The starting design is a 112-residue nanobody set against a DUF2288 domain-containing protein from an unclassified cyanobacterium.

Target: MSDLKTQLQEQIAEIDWKDLIPHAQRDVIIVVHDNLDLIEVANAIALNDTKTIENLISEQLIQKPNTEQLSQWNSQPTTQFQTVIVQPFVLIKNCQ

Starting nanobody: EVQLVESGGGLVQAGGSLRLSCVASGINSIPKYAAWYRQPPGNERDWVATIDLLSTTYADSVKGRFTVSRDNAKNTLYLQMNSLEPEDTATYYCWDAEYEIWGQGTLVTVSS

This is the structural model for those sequences.
């Protein structure tokens, strides 16, 4: 049985904002705080780790894109994000 | 086996309130993405509201009157309907995106 984190790491990709726009239009983008490991967050969501998810939400470490972010990214559509999918969500994190 | 069962429908006077429940069985998880739909008599099924991990959204026709919420400990999704109008009369369904399943529906009738 393959490790879920390994499967998530194999999925991770750097994607331009222009290619993420359809997901934003469906309101399924989750922005992960720069200080967090994208795969750890994705794993917690995929496994329904309720306490971790509730803590991430309450500390605003995962959020929907806000208006300022969307405006900025739409004006620079080649901005790249680390991206992983946890259906139906698309988790993104700024490339460092 | 995953099943959704709606309840709480009934007859209510215009201006009244009603709370619908959608109980999930066979699921040991937070509903990541779920929705309420309604089907008025003789019409197509219309979207009412969506709840996901981070947000809730509503159709314009119900915004301000309906509130969706959930109780993760009970695996239950709620639809609180206030200021009901006769045009809210419909069979209400819950839907879960992860399992792509519908409940069987609960009838709400709003009389004038």
């Amino acid at each position: 049985m393959s490790d879920l984190k390994t499967q998530l790491q194999e999925q991770i990709a750097e994607i331009d904002w222009k290619d993420l726009i359809p997901h934003a239009q469906r309101d399924v983008i989750i922005v992960v705080h720069d200080n967090l490991d994208l795969i750890e967050v994705a794993n917690a969501i995929a496994l329904n780790d309720t306490k971790t998810i509730e803590n991430l939400i309450s500390e605003q470490l995962i959020q929907k894109p806000n208006t300022e972010q969307l405006s900025q990214w739409n004006s620079q559509p080649t901005t790249q994000f680390q991206t992983v999918i946890v259906q139906p969500f698309v988790l993104i994190k700024n490339c460092q | 086996e995953v099943q959704l069962v709606e309840s709480g429908g009934g007859l209510v006077q215009a201006g009244g309130s009603l709370r619908l429940s959608c109980v999930a069985s066979g699921i040991n998880s937070i509903p990541k993405y779920a929705a309420w739909y309604r089907q008025p008599p003789g019409n197509e099924r219309d979207w009412v509201a969506t709840i996901d991990l981070l947000s809730t959204t509503y159709a314009d026709s119900v915004k301000g009157r309906f509130t969706v919420s959930r109780d993760n400990a009970k695996n239950t999704l709620y639809l609180q309907m206030n200021s009901l109008e006769p045009e809210d009369t419909a069979t209400y369904y819950c839907w879960d995106a992860e399992y792509e399943i519908w409940g069987q529906g609960t009838l709400v009738t709003v009389s004038s």

Numbering runs sequentially along each chain, without an antibody scheme. Every structure and change in binding described here is a computed prediction, and none has been observed experimentally.

The nanobody sits on a patch of helices, strands and loops. Its CDR1 reaches the target's Ile45, Asn48 and Pro88, while its CDR2 lays two leucines on mostly hydrophobic surface and makes polar contacts with the target's Lys64. Each variant is compared with the incumbent, the best design so far.

## Variant 1

I30L/L53P/L54T changes both loops. The backbone of binder Ile30 hydrogen-bonds to target Asn48, Leu53 rests on target Ile45 and Phe89, and Leu54 occupies a site formed by target Ile30, Ile57, Ile62, Gln63 and Lys64.

The variant is less likely to bind, by the model, and has no reliable pose. Shrinking both leucines may give up hydrophobic burial, though the three effects cannot be separated.

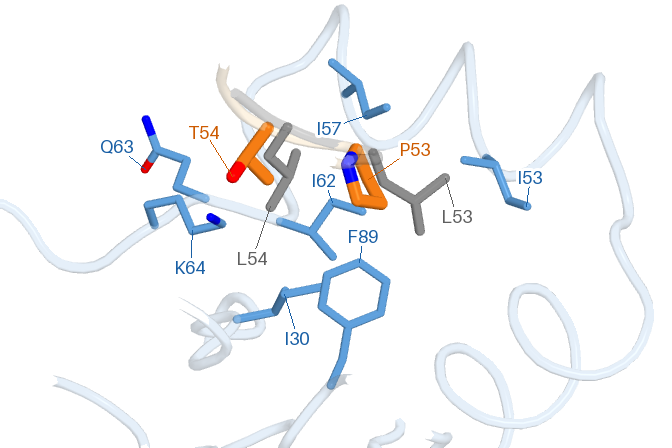
L54T and L53P overlaid on the earlier pose near target Ile57, Ile62 and Phe89, with old side chains gray, new ones orange and target residues blue. The close-ups each come from a single predicted structure, whose polar contacts are dashed; the discussion ignores those that don't recur across predictions.

## Variant 2

I30T/L54Q puts polar side chains at binder Ile30, whose backbone meets target Asn48, and at Leu54, which lies against three target isoleucines.

The pair is predicted to destabilize the complex, and the pose becomes uncertain. An amide may suit that greasy site poorly, but I30T could also contribute.

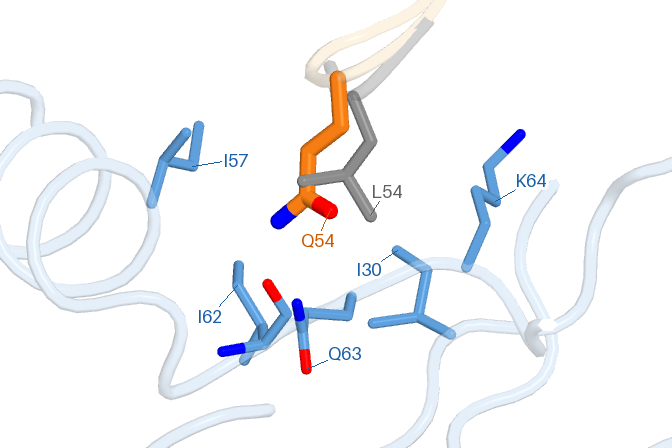
L54Q overlaid on the earlier pose, with target Ile30, Ile57 and Ile62.

## Variant 3

L53D acts alone on the leucine touching target Ile45 and Phe89.

It is predicted to be harmful, with no dependable placement of the binder. Stripping water from a carboxylate to set it against nonpolar groups is the likely cost.

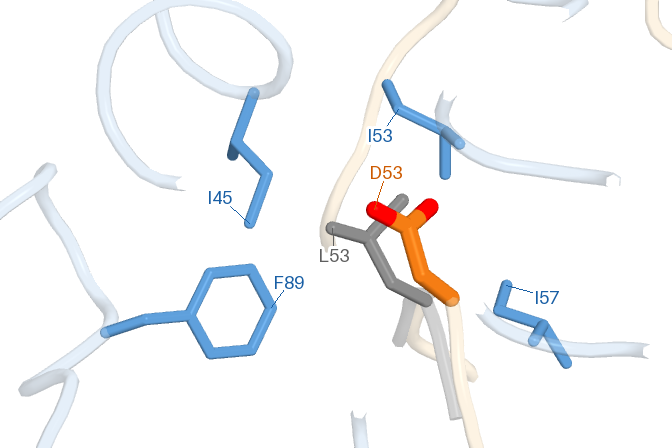
L53D overlaid on the earlier pose, beside target Ile45 and Phe89.

## Variant 4

Y33R replaces a CDR1 tyrosine whose only contact is target Pro88.

This is predicted to stabilize the complex greatly and becomes the incumbent. Arg33 forms a salt bridge with target Asp27, hydrogen-bonds to the backbone of Arg26 and Asp27, and lies against Val28, Pro88 and Phe89. Binder Lys32 gains Pro88 and Phe89, and Ala97 gains Pro88. Arginine seems to serve twice, with a stem for packing and a charged tip for the loop, which apparently outweighs repulsion from nearby target Lys64.

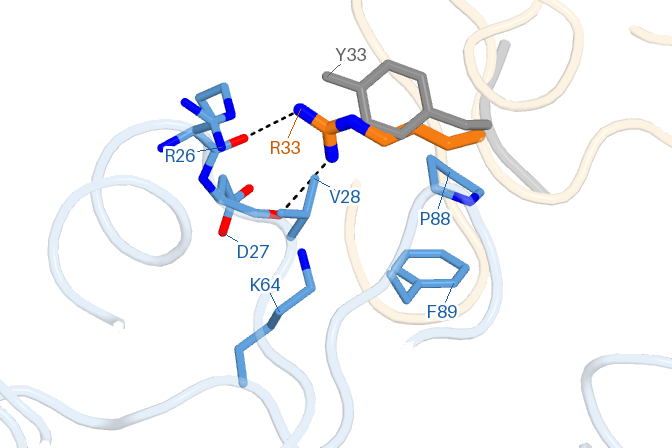
Y33R with target Arg26, Asp27, Val28, Pro88 and Phe89.

## Variant 5

D52Q neutralizes a binder aspartate that pairs with target Lys64 and touches Phe89, but also sits near the like-charged Asp27.

By the model, binding becomes far less likely, and no clear pose emerges. The salt bridge, or the fit of a short side chain, probably matters more than relief from repulsion.

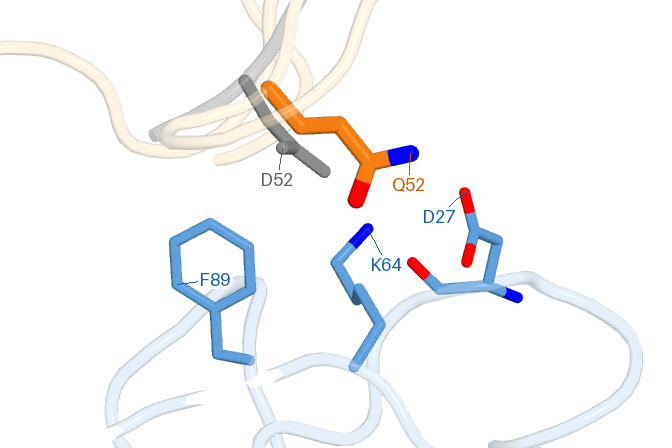
D52Q overlaid on the earlier pose, with target Asp27, Lys64 and Phe89.

## Variant 6

S29L/R33D enlarges the serine touching target Asn48 and reverses the charge of the arginine paired with target Asp27.

The prediction is strong destabilization, with the binder's position unresolved. Two facing carboxylates are a plausible cause, although Leu29 may share the blame.

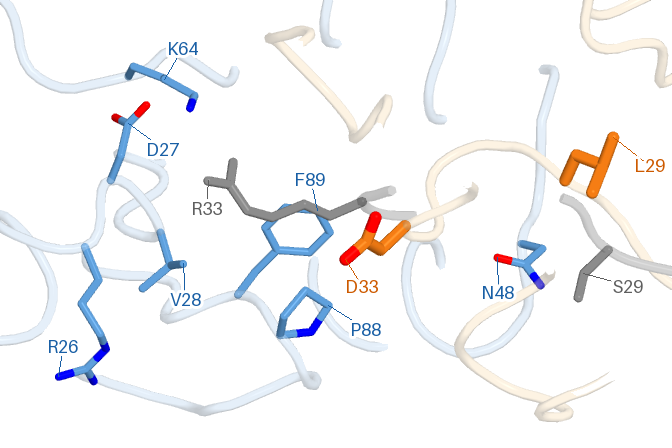
R33D and S29L, with target Asp27, Asn48 and Pro88.

## Variant 7

R33F puts an aromatic ring in place of the arginine that binds the target's Arg26–Asp27 loop.

This is predicted to be very harmful. Phe33 still covers target Val28, Pro88 and Phe89, but the salt bridge and hydrogen bonds disappear. Binder Lys32 loses Pro88, while Leu53 regains Ile45. Since the packing at 33 survives, arginine's advantage probably lies in its polar tip.

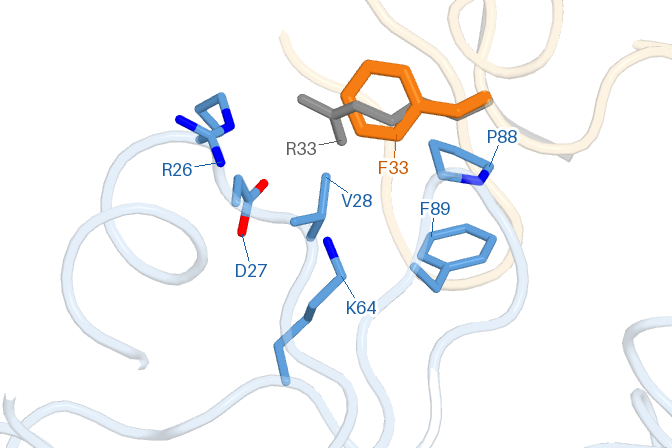
R33F with target Asp27, Val28, Pro88 and Phe89.

## Variant 8

R33Y/A34V/L54F returns the Asp27-binding arginine to tyrosine, enlarges Ala34, which has no steady target contact, and swaps the leucine in the isoleucine-lined site.

The combination is predicted to destabilize the complex. Tyr33 touches only target Val28 and Pro88, Val34 makes no lasting contact, and Phe54 keeps leucine's partners. Binder Asp52 also loses Phe89, and Ser55 its hydrogen bond to Lys64. Losing arginine's polar contacts is the likeliest explanation.

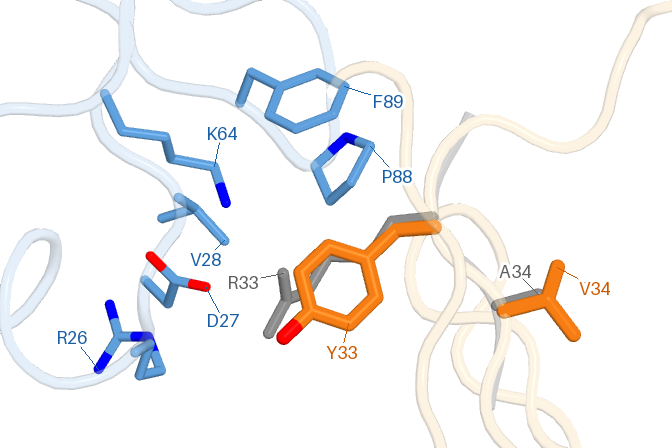
R33Y and A34V, with target Asp27, Val28 and Pro88.

## Variant 9

S29Y/E98P alters the serine against target Asn48 and a CDR3 glutamate resting on target Gln87 and Pro88.

The model makes this variant much less likely to bind. Tyr29 finds no steady partner, Pro98 only grazes Pro88, and Arg33 loses Phe89. Binder Lys32 gains a hydrogen bond to Asn48 and Leu53 touches Ile45, but these apparently cannot make up for thinner contact around Pro88.

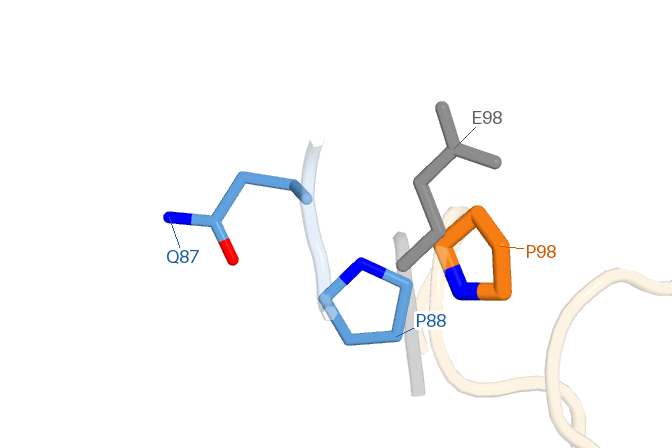
E98P beside target Gln87 and Pro88.

## Variant 10

S55Y/A97V/E98Q changes the serine hydrogen-bonded to target Lys64, the alanine on Pro88, and the glutamate on Gln87 and Pro88.

Together they are predicted to be severely harmful, leaving no trustworthy pose. Crowding by the larger side chains is possible, but no single cause can be identified.

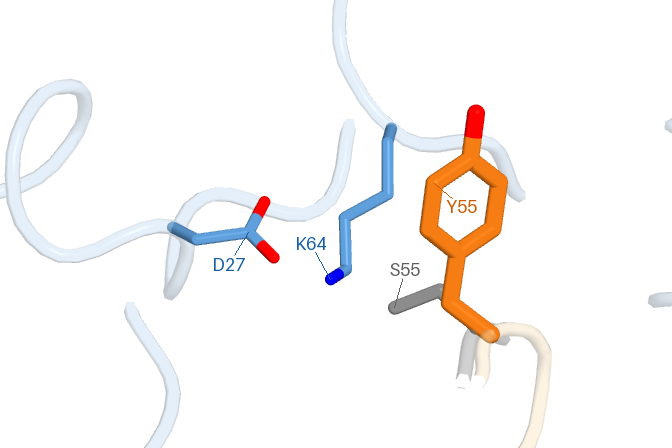
S55Y overlaid on the earlier pose, near target Asp27 and Lys64.

## Variant 11

L54F/S55E/E100D involves the leucine among the target's isoleucines, the serine bonded to target Lys64, and a CDR3 glutamate without steady target contact.

The set is predicted to stabilize the complex, and all three replacements pass into the new incumbent. Phe54 meets the same five target residues as leucine, Glu55 forms a salt bridge with Lys64 despite the nearby Asp27, and Asp100 remains uninvolved. Fuller packing, the added ion pair, or both may be responsible.

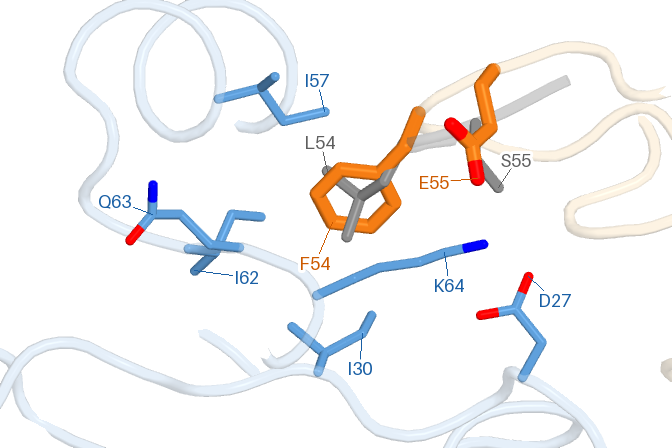
L54F and S55E, with target Asp27, Ile57, Ile62 and Lys64.

## Variant 12

R33P/F54M/A97S replaces the arginine on target Asp27, the phenylalanine in the isoleucine-lined site, and the alanine on target Pro88.

Predicted stability falls sharply, and the model cannot place the binder with confidence. Proline offers none of arginine's polar contacts, which may be explanation enough, so methionine and serine are hard to judge.

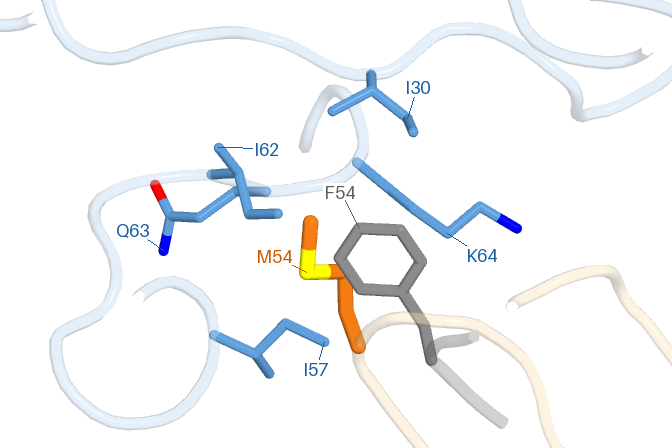
F54M with target Ile30, Ile57 and Ile62.

## Variant 13

K32M/L53W removes the charge of a lysine lying on target Ile45, Pro88 and Phe89, and enlarges the leucine that now touches only Phe89.

This variant is far less likely to bind, by the model. Trp53 reaches target Ile45 and Ile53 as well as Phe89, but Met32 loses Pro88 and binder Glu98 loses Gln87. The bulky indole may shift the binder, or lysine's charge may matter; the contacts do not explain so large a drop.

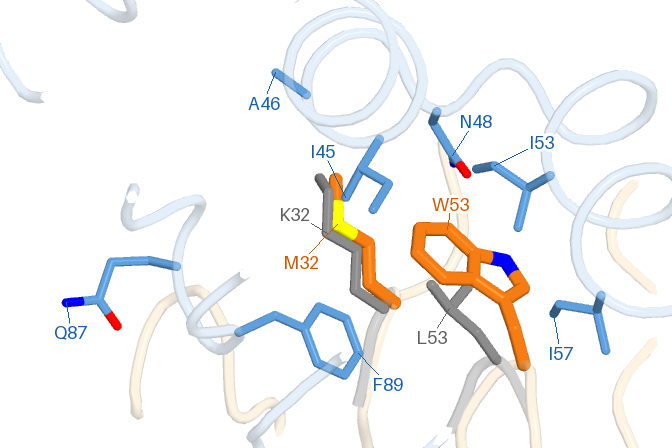
K32M and L53W, with target Ile45, Ile53 and Phe89.

## Variant 14

S29A/D52E/E98D keeps every charge while trimming the serine on target Asn48, lengthening the aspartate paired with Lys64, and shortening the glutamate on Gln87.

The changes are predicted to be very harmful, and no convincing pose results. Together with D52Q, this suggests that length matters at 52, though the other two replacements cloud the comparison.

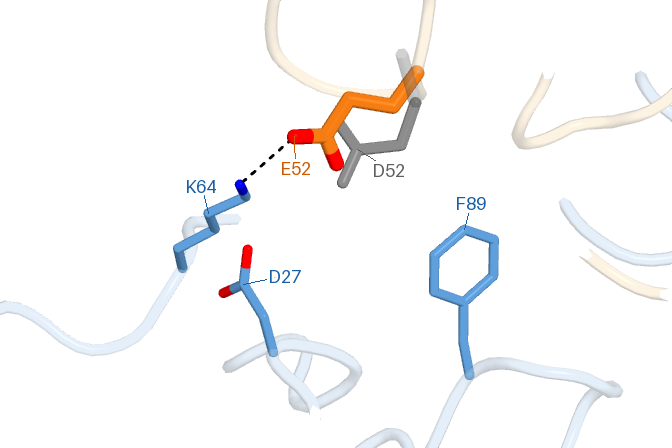
D52E overlaid on the earlier pose, with target Asp27, Lys64 and Phe89.

## Variant 15

I30L/P31L changes binder Ile30, which now only brushes target Asn48 and Thr50, and Pro31, which has no steady contact.

The pair is predicted to be helpful and is carried forward. Leu30 makes no lasting contact, while Leu31 settles against Asn48. That packing may account for the gain, or removing proline may let CDR1 adopt a better shape.

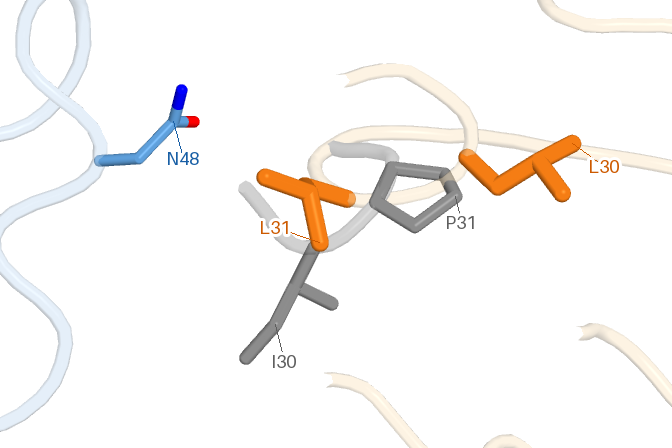
I30L and P31L near target Asn48, with the old binder overlaid on the new pose.

## Variant 16

R33E/F54Y makes the partner of target Asp27 acidic and adds a hydroxyl to the ring among the target's isoleucines.

The model predicts heavy destabilization and offers no reliable pose. As with R33D, repulsion from Asp27 is a likely cause, and tyrosine's own effect is unknown.

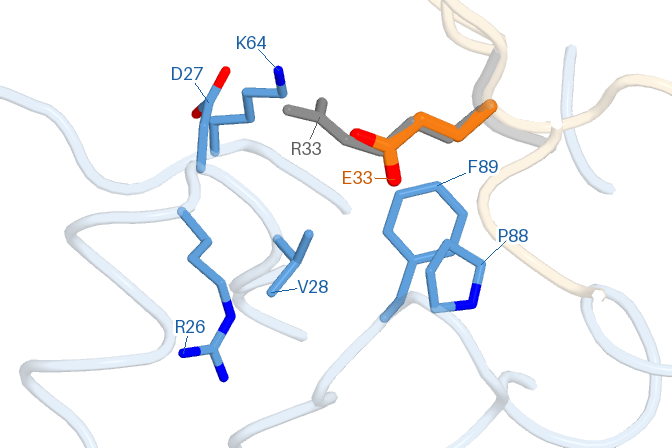
R33E overlaid on the earlier pose, with target Arg26, Asp27 and Lys64.

## What the target asks of a binder

The best design is variant 15, carrying I30L/P31L/Y33R/L54F/S55E/E100D. It has a confidently modelled interface and is predicted to be far more likely to bind than the start.

Final nanobody: EVQLVESGGGLVQAGGSLRLSCVASGINSLLKRAAWYRQPPGNERDWVATIDLFETTYADSVKGRFTVSRDNAKNTLYLQMNSLEPEDTATYYCWDAEYDIWGQGTLVTVSS

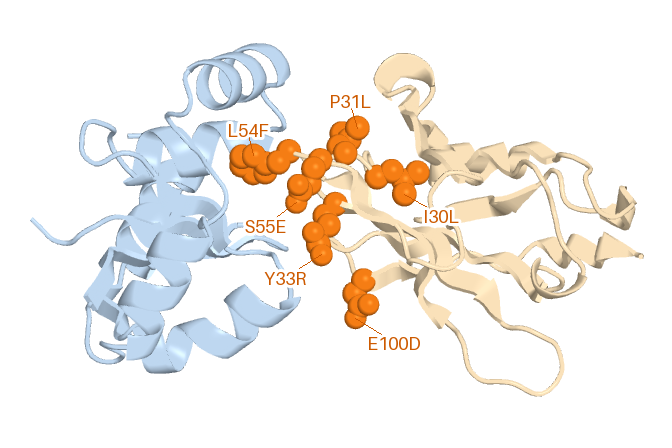
The final complex, with the target pale blue, the binder pale orange and side chains that differ from the start as orange spheres.

The predictions most clearly favor arginine at binder position 33, pairing with target Asp27 and the adjacent backbone while lying across Val28, Pro88 and Phe89. They also favor acidic partners for target Lys64: a short aspartate at 52 and, on less direct evidence, glutamate at 55.

Hydrophobic contact comes from Leu53 on target Ile53 and Phe89, and from phenylalanine at 54 among Ile30, Ile57 and Ile62. Around this core, binder Lys32 packs on Ile45, Ala46, Pro88 and Phe89 and hydrogen-bonds to Asn48 and the Ile45 backbone. Leu31 covers Asn48, while Ala97 and Glu98 rest on Pro88 and Gln87, respectively.

Single replacements argue against an aromatic ring at 33, glutamine at 52 and aspartate at 53. Acids at 33, small or polar residues at 54, tryptophan at 53, and changes at 29, 32, 97 or 98 also accompany poorer predictions, but only in combinations, so those warnings are less certain.